User: The target is an (S)-ureidoglycine aminohydrolase cupin domain-containing protein from Actinomycetes.

Target sequence: MNEPELAAQRLLAQDAATVPVEHTPVDARDVVEGHPTQGAQTLHVQDVVEVGVWEITSGVVEDIETEEAFVVLSGRGRIEFADGSSLALHAGTVVRLQAGDRTRWTVYETLRKLYVLLPDSAKEVTS

Starting nanobody, numbered sequentially: EVQLVESGGGLVQPGGSLTLSCAASGFTDSVSIMAWYRQAPGKKRELVAGIAYNGITGYADSVKGRFTISRDNAKNSVYLQMNSLRAEDTAVYYCAASNFARGLLTNKYRYWGQGTLVTVSS

The two are predicted to dock like this:
């Protein structure tokens, strides 16, 4: 049995920080400031769990979040939540987002995260 | 005005095939993620398949190996090839899209179509 074949089945990326990510402009309706671009590269999908990398360039954007955990691989920024709290983001920061969180991301330096999408057991789409 | 329009639903026998199509219009930029959801009577809407702008796909376990999602980025269109259809695939199928990338298996799509009915019955 060939070792590279088995490693490819378990190995999702040699270095998540350098996985190529193709960028597109963030939709203007979600942009508060600047001309950020973003992209994602899915690394693994099983059932309702997804592992991937996401990257966004400097700017300010808003979103409504999904069920997720992520670690920041590089870059600098901050997340503000509707309840008034905020979190500073830098390499090593680990964040848990809940489905429905309304957020504003301020990105100071191109920010890359490794993310894991988690099951949304609290909400299923009904409409 | 953003619109998603599904087509291709209908009545089919078990083991049969259908292709669903969804055309997205009214977007000012490229759509990041497109997906198909379905809702059977009395059940919650569930994800069937998603596809990212770069072509990476994800599928619900219940349809893996039978359904194939694809997209045409120039037309902002997404397709679902459904093979080996079963009675439990009977549902209204909805096209969904998001313009802020979060991953393929998000439950938070901003835009939804009105749905197309697929009925699998003998």
């Amino acid at each position: 049995m060939n070792e590279p074949e088995l490693a490819a089945q378990r190995l999702l990326a040699q270095d998540a920080a350098t996985v190529p990510v193709e960028h597109t402009p963030v939709d203007a309706r979600d942009v508060v400031e600047g001309h950020p671009t973003q992209g994602a590269q899915t690394l693994h999908v099983q059932d309702v769990v997804e592992v991937g990398v996401w990257e966004i360039t400097s700017g300010v954007v808003e979103d409504i979040e999904t069920e997720e955990a992520f670690v920041v691989l590089s870059g600098r920024g901050r997340i503000e939540f509707a309840d008034g709290s905020s979190l500073a983001l830098h390499a090593g920061t680990v964040v848990r987002l809940q489905a429905g969180d309304r957020t504003r991301w301020t990105v100071y330096e191109t920010l890359r995260k490794l993310y894991v999408l988690l099951p949304d057991s609290a909400k299923e789409v009904t409409s | 005005e953003v619109q998603l329009v599904e087509s291709g639903g209908g009545l089919v026998q078990p083991g049969g095939s259908l292709t669903l199509s969804c055309a997205a219009s009214g977007f000012t930029d490229s759509v990041s993620i497109m997906a198909w959801y379905r809702q059977a009577p009395g059940k919650k809407r569930e994800l069937v398949a998603g596809i990212a702008y770069n072509g990476i796909t994800g599928y619900a376990d219940s349809v893996k190996g039978r359904f194939t999602i694809s997209r045409d980025n120039a037309k902002n269109s997404v397709y679902l090839q459904m093979n080996s259809l079963r009675a439990e695939d009977t549902a209204v199928y909805y096209c969904a899209a998001s313009n802020f990338a979060r991953g393929l298996l998000t439950n938070k799509y901003r835009y939804w179509g009105q749905g197309t009915l697929v009925t699998v019955s003998s």

Every structure and binding effect discussed here is computed, not measured.

The first mutant combines F100I, K108R and R110Y in the binder's CDR3. Is it an improvement or a regression over the start?

Reply: The start, our first reference, has no reliable pose, so its contacts are unknown. The mutant is a predicted regression. Its pose is also uncertain, and no one swap can take the blame.

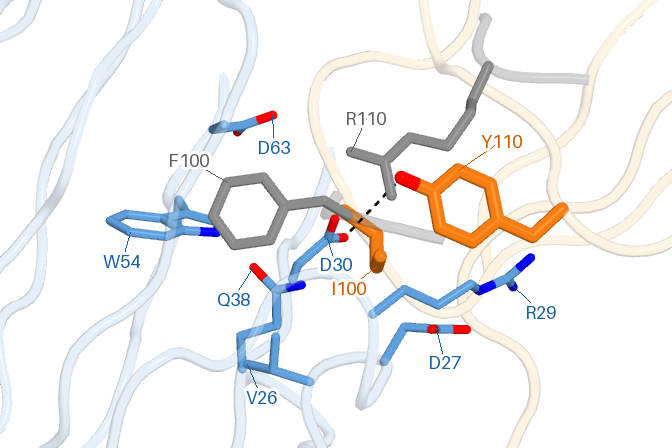
F100I and R110Y with target D27, R29, D30 and Q38, old side chains in gray, new in orange and target residues in blue. The close-ups each come from a single predicted structure, whose polar contacts are dashed; some don't hold up in repeat predictions, and the text doesn't count them.

User: Does binding get worse or better with L104T in CDR3?

Reply: Worse, the prediction says, so L104 stays. Threonine is shorter and more polar than leucine, so lost hydrophobic surface may be the cost, though neither has trustworthy contacts.

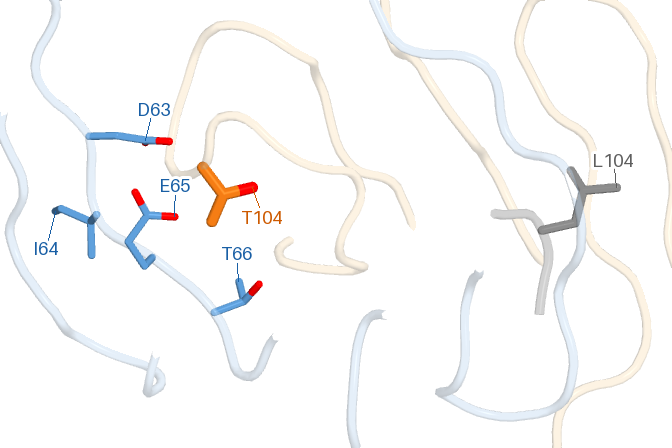
L104T with target D63, I64, E65 and T66, the old binder overlaid on the new pose.

User: What verdict would you give F100I alone?

Reply: Unfavourable; predicted binding goes down. Trading the aromatic ring for a branched aliphatic chain does not suit this reference, and without a settled pose the reason stays open.

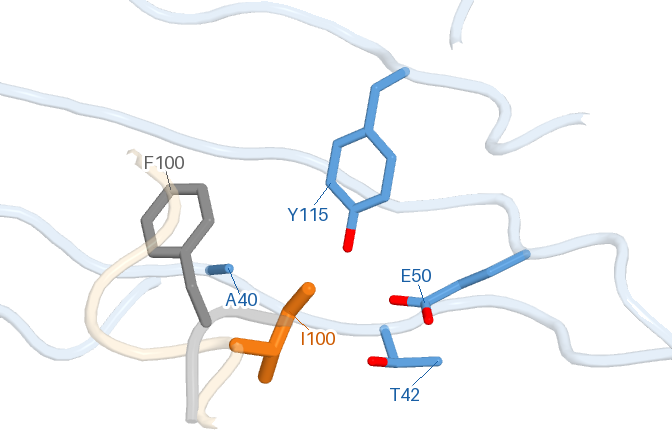
F100I with target A40, T42, E50 and Y115, the old binder overlaid on the new pose.

User: Is N99D, also in CDR3, bad news for binding?

Reply: Yes, it is predicted to be bad news. The pose remains unresolved, but since the shape hardly changes, the added negative charge or the lost hydrogen-bond donor is a plausible cause.

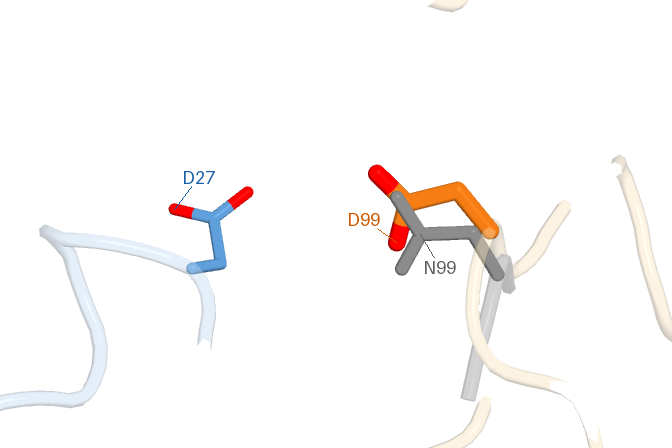
N99D with target D27, the old binder overlaid on the new pose.

User: How would you characterise the impact of I56L, in CDR2, on the bound state?

Reply: The modelled bound state is destabilised. The two residues match in size and differ in branching, which suggests that shape matters here, although no dependable contacts confirm it.

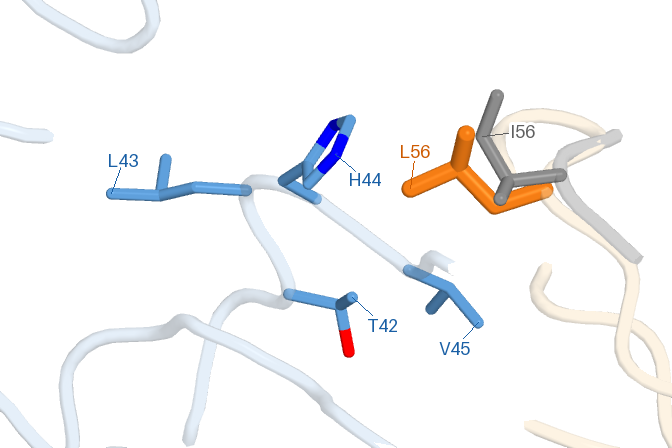
I56L with target T42, L43, H44 and V45, the old binder overlaid on the new pose.

User: Is the CDR3 mutant with F100K, G103Y and L105A an improvement or a regression?

Reply: A predicted regression, again with no clear placement. It adds a charge, puts a ring on a flexible glycine position and trims a leucine, and these effects cannot be separated.

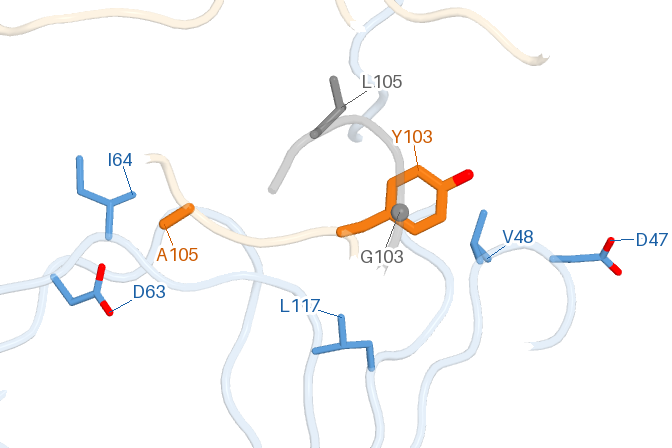
L105A and G103Y with target D47, V48, D63, I64 and L117, the old binder overlaid on the new pose.

User: Does binding get worse or better with F27Y in CDR1?

Reply: Most likely neither, by the prediction, so the reference keeps F27. The ring is preserved and the extra hydroxyl seems tolerated, but the pose is still uncertain.

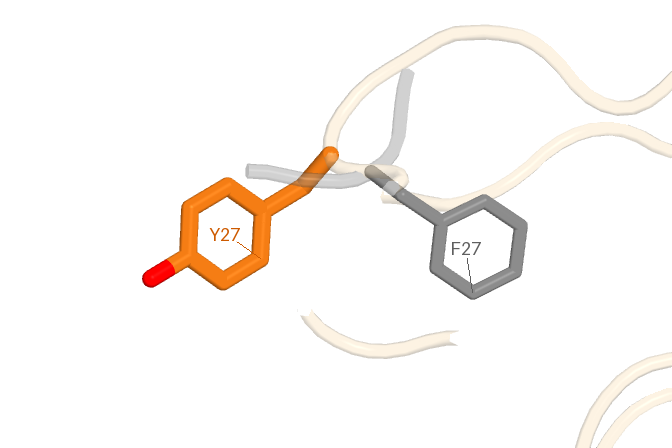
F27Y, the old binder overlaid on the new pose, with no target residue near enough to draw.

User: What is your verdict on R102W, L105E and R110K together in CDR3?

Reply: Unfavourable; computed binding goes down. The loop loses a positive charge and gains a negative one, which might suit this acidic target poorly, but there is no firm pose and no swap is isolated.

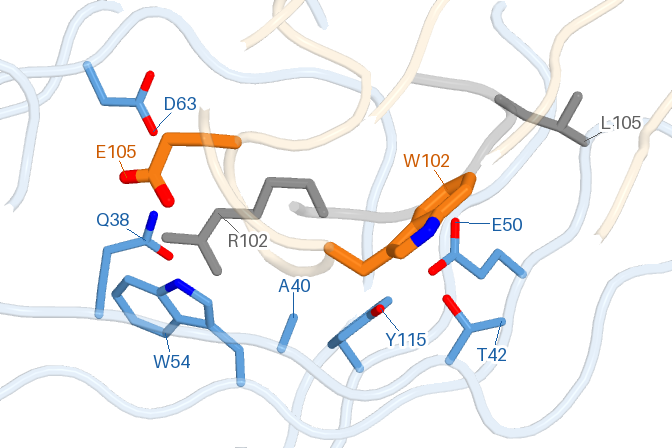
R102W and L105E with target Q38, E50, W54 and Y115, the old binder overlaid on the new pose.

User: Is Y53F in CDR2 bad news for binding?

Reply: No, it is predicted to be neither good nor bad, and it is not kept. The tyrosine hydroxyl appears dispensable in this reference, though its surroundings are undefined.

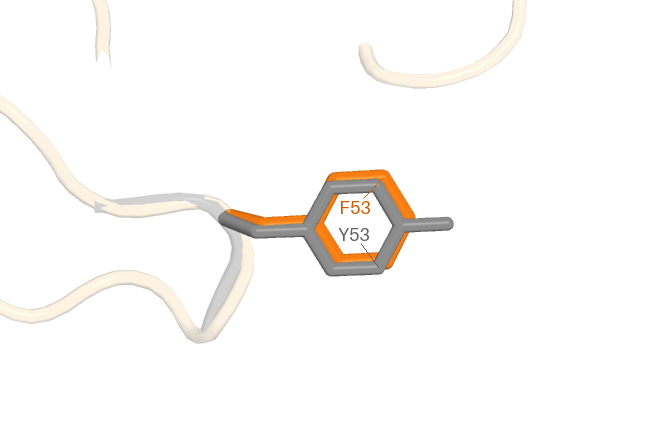
Y53F, the old binder overlaid on the new pose, with no target residue within drawing range.

User: How does K108M in CDR3 affect the bound state?

Reply: The bound state is expected to be destabilised. Methionine is long and flexible like lysine but uncharged, so the charge may be useful. No partner for it can be identified.

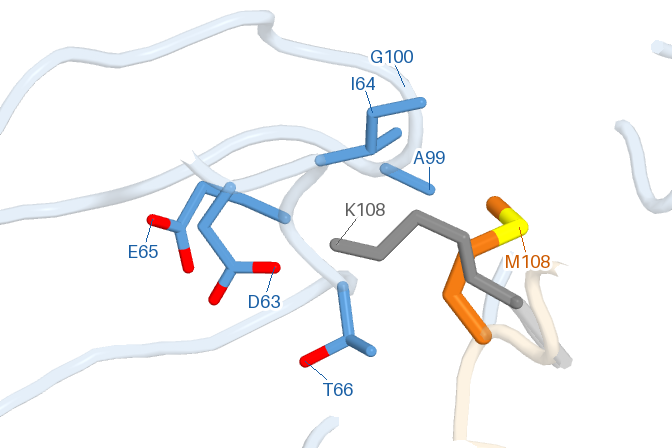
K108M with target D63, I64, E65 and T66.

User: Is L104S an improvement or a regression over the reference?

Reply: A regression in predicted binding. The contacts cannot be read, but serine, like threonine, replaces leucine's nonpolar bulk with a small hydroxyl-bearing group and may pay the same price.

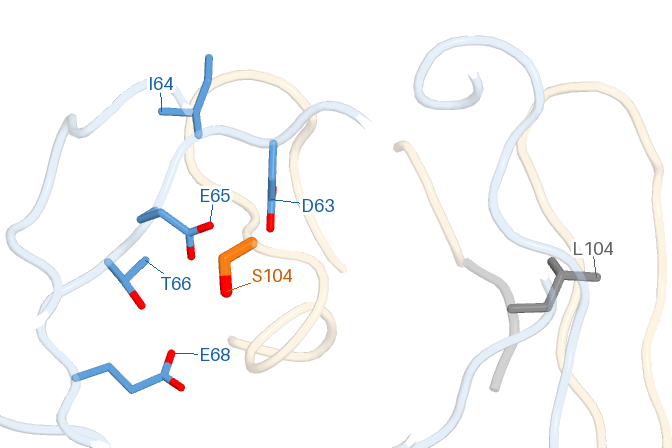
L104S with target D63, E65, T66 and E68, the old binder overlaid on the new pose.

User: And does binding get worse or better with L104N?

Reply: Worse, by the prediction, so the start remains the reference. Asparagine is closer to leucine in shape but still polar. Even without a reliable pose, three polar losses suggest that this position prefers a hydrophobic side chain.

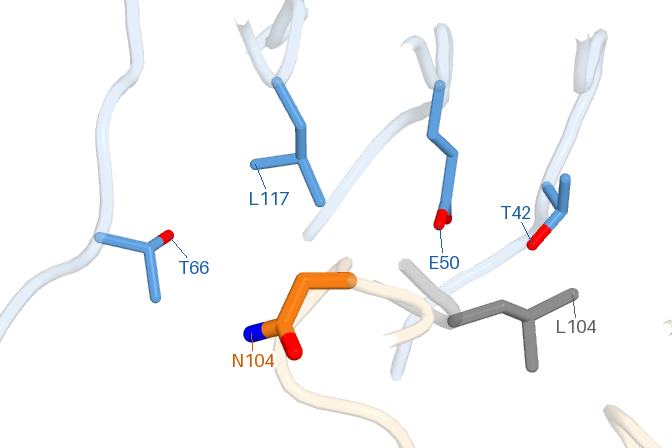
L104N with target T42, E50, T66 and L117.

User: What verdict would you give D29F in CDR1 combined with A101P and R102K in CDR3?

Reply: What the old residues touch is unknown. The verdict is very favourable; predicted binding rises sharply, and this mutant becomes the reference.

The binder now has a confident pose. P101 lies against target Q38, G39 and A40, in a strand. K102 rests on target W54 and Y115 and forms a salt bridge with target E68, although the target's positive K113 is close by. F29 makes no consistent contact.

Proline may stiffen the loop in a fitting shape, while lysine offers a hydrocarbon stem to the aromatic rings and a charged tip to the acid. D29F could act indirectly, through loop shape or by removing a negative charge. Since the swaps come together, none can claim the gain alone.

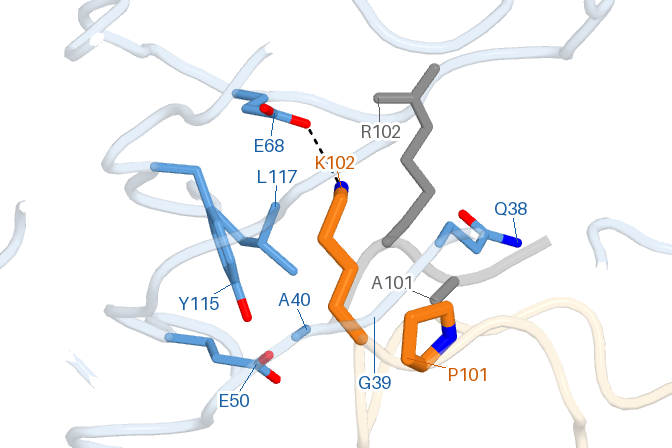
R102K and A101P with target Q38, G39, A40, E68 and Y115.

User: Is Y111H in CDR3 bad news for binding?

Reply: In the reference, Y111 only grazes target D27 and R29. Yes, the swap is predicted to be bad news, and it is dropped. H111 has no lasting contact with the target. The smaller ring may fall short of that patch or support CDR3 less well, but such faint contacts explain little.

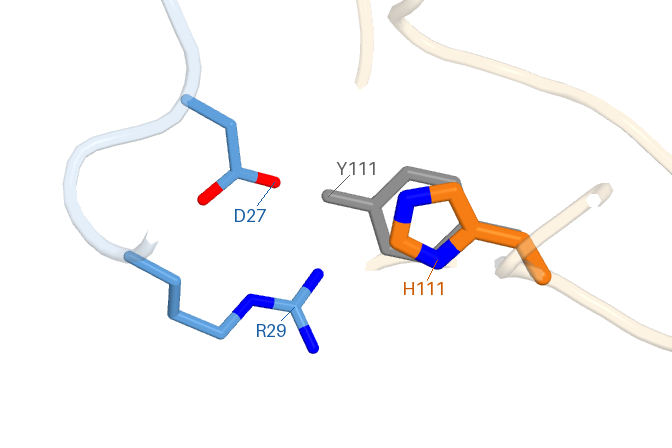
Y111H with target D27 and R29.

User: How would you characterise the impact of T106V, in CDR3, on the bound state?

Reply: T106 sits against V48 in a target loop. The modelled bound state is strongly destabilised by the swap, so threonine stays. V106 still touches target V48 and also reaches target T66, so the contacts do not explain the loss. Valine has a methyl where threonine has a hydroxyl, and that hydroxyl may help hold the loop's shape.

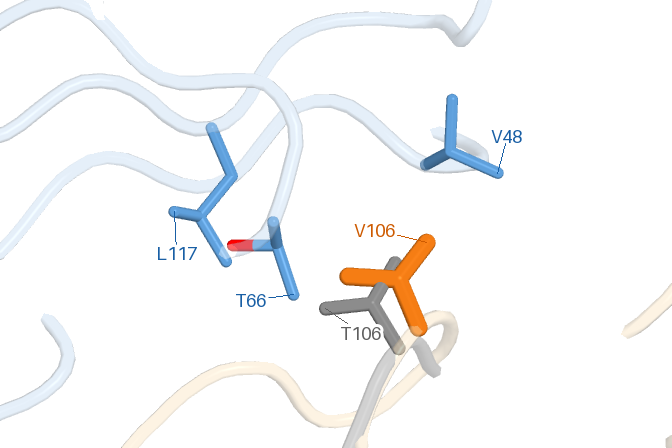
T106V with target V48, T66 and L117.

User: In terms of binding, is Y53S in CDR2 an improvement or a regression?

Reply: Y53 hydrogen-bonds to the backbone of target A40. The swap is a predicted improvement and joins the reference. S53 has no persistent target contact, so no new interaction accounts for the gain. Y53F, which keeps the ring, is neutral in the starting design, so shedding bulk may be what helps, perhaps by letting neighbouring residues settle against the target.

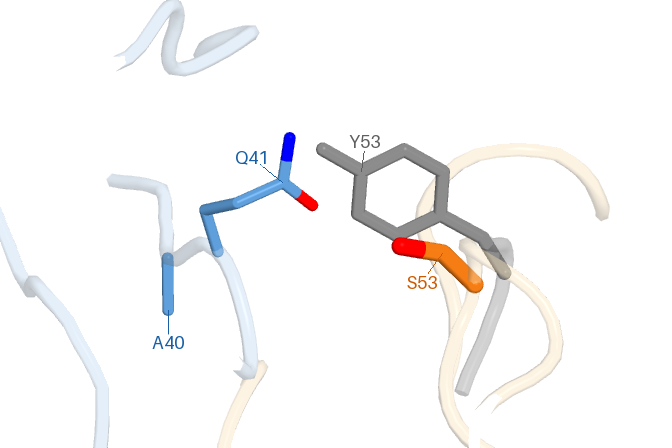
Y53S with target A40 and Q41.

User: Does binding get worse or better with F100V in CDR3?

Reply: F100 leans on target Q38. Binding is predicted to get better, and this mutant becomes the reference. V100 only brushes target Q38 and D63, but contacts appear elsewhere: binder T28 hydrogen-bonds to target T24, and binder N99 meets target D27 and hydrogen-bonds to target D30.

A smaller side chain may let both loops seat more closely. Yet the similar F100I is a predicted loss in the starting design, as are the combinations containing F100I or F100K. The benefit may therefore need valine's particular size, or the swaps already carried forward.

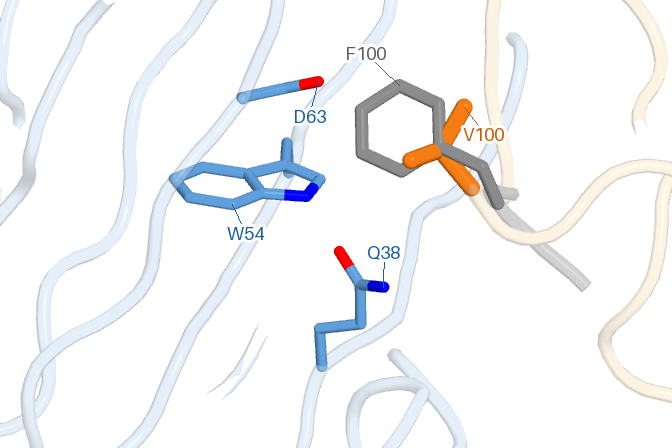
F100V with target Q38, W54 and D63.

User: Which design ranks best overall?

Reply: The one carrying D29F, Y53S, F100V, A101P and R102K. It is predicted to bind far better than the start, with a confidently modelled interface.

Its sequence: EVQLVESGGGLVQPGGSLTLSCAASGFTFSVSIMAWYRQAPGKKRELVAGIASNGITGYADSVKGRFTISRDNAKNSVYLQMNSLRAEDTAVYYCAASNVPKGLLTNKYRYWGQGTLVTVSS

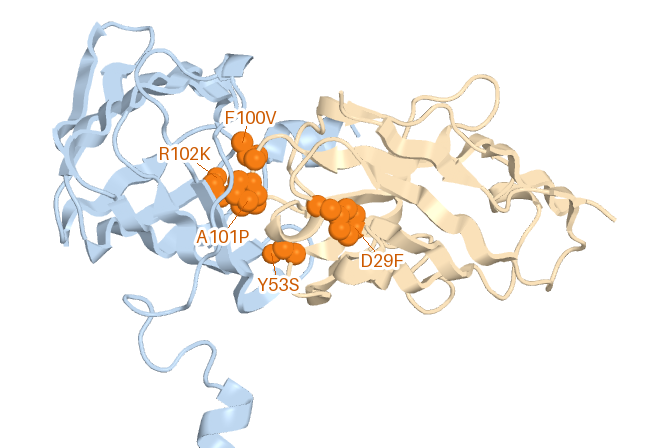
The whole final complex, target in pale blue and binder in pale orange, with side chains that differ from the start as orange spheres.

User: What does this target want from a binder?

Reply: The predictions favour an interface led by CDR3. At its centre are proline at 101, against target Q38 to A40 and W54, and lysine at 102, reaching target W54, Y115 and E68, though these two are only assessed together with D29F. Binder G103 and L104 hydrogen-bond through their backbones to target E50, and binder L105 and T106 cover target V48. The acidic target pair D27 and D30 takes hydrogen-bond donors and positive charge: binder N99 bonds to D30, Y111 bonds to D27, and R110 forms salt bridges with both, despite target R29 nearby.

Around this core, CDR1 offers the small hydroxyl side chains T28 and S30 to target T24 and E22. In CDR2, N54 bonds to target Q41 and the T42 backbone, while I56 fits against target T42, L43 and V45. Framework K64 pairs with target D47, though binder D61 puts a like charge near that acid.

In this setting, the predictions favour compact side chains, serine at 53 and valine at 100, over aromatic rings. They disfavour polar residues at 104, an acid at 99, leucine at 56, methionine at 108, histidine at 111 and, most strongly, valine in place of threonine at 106.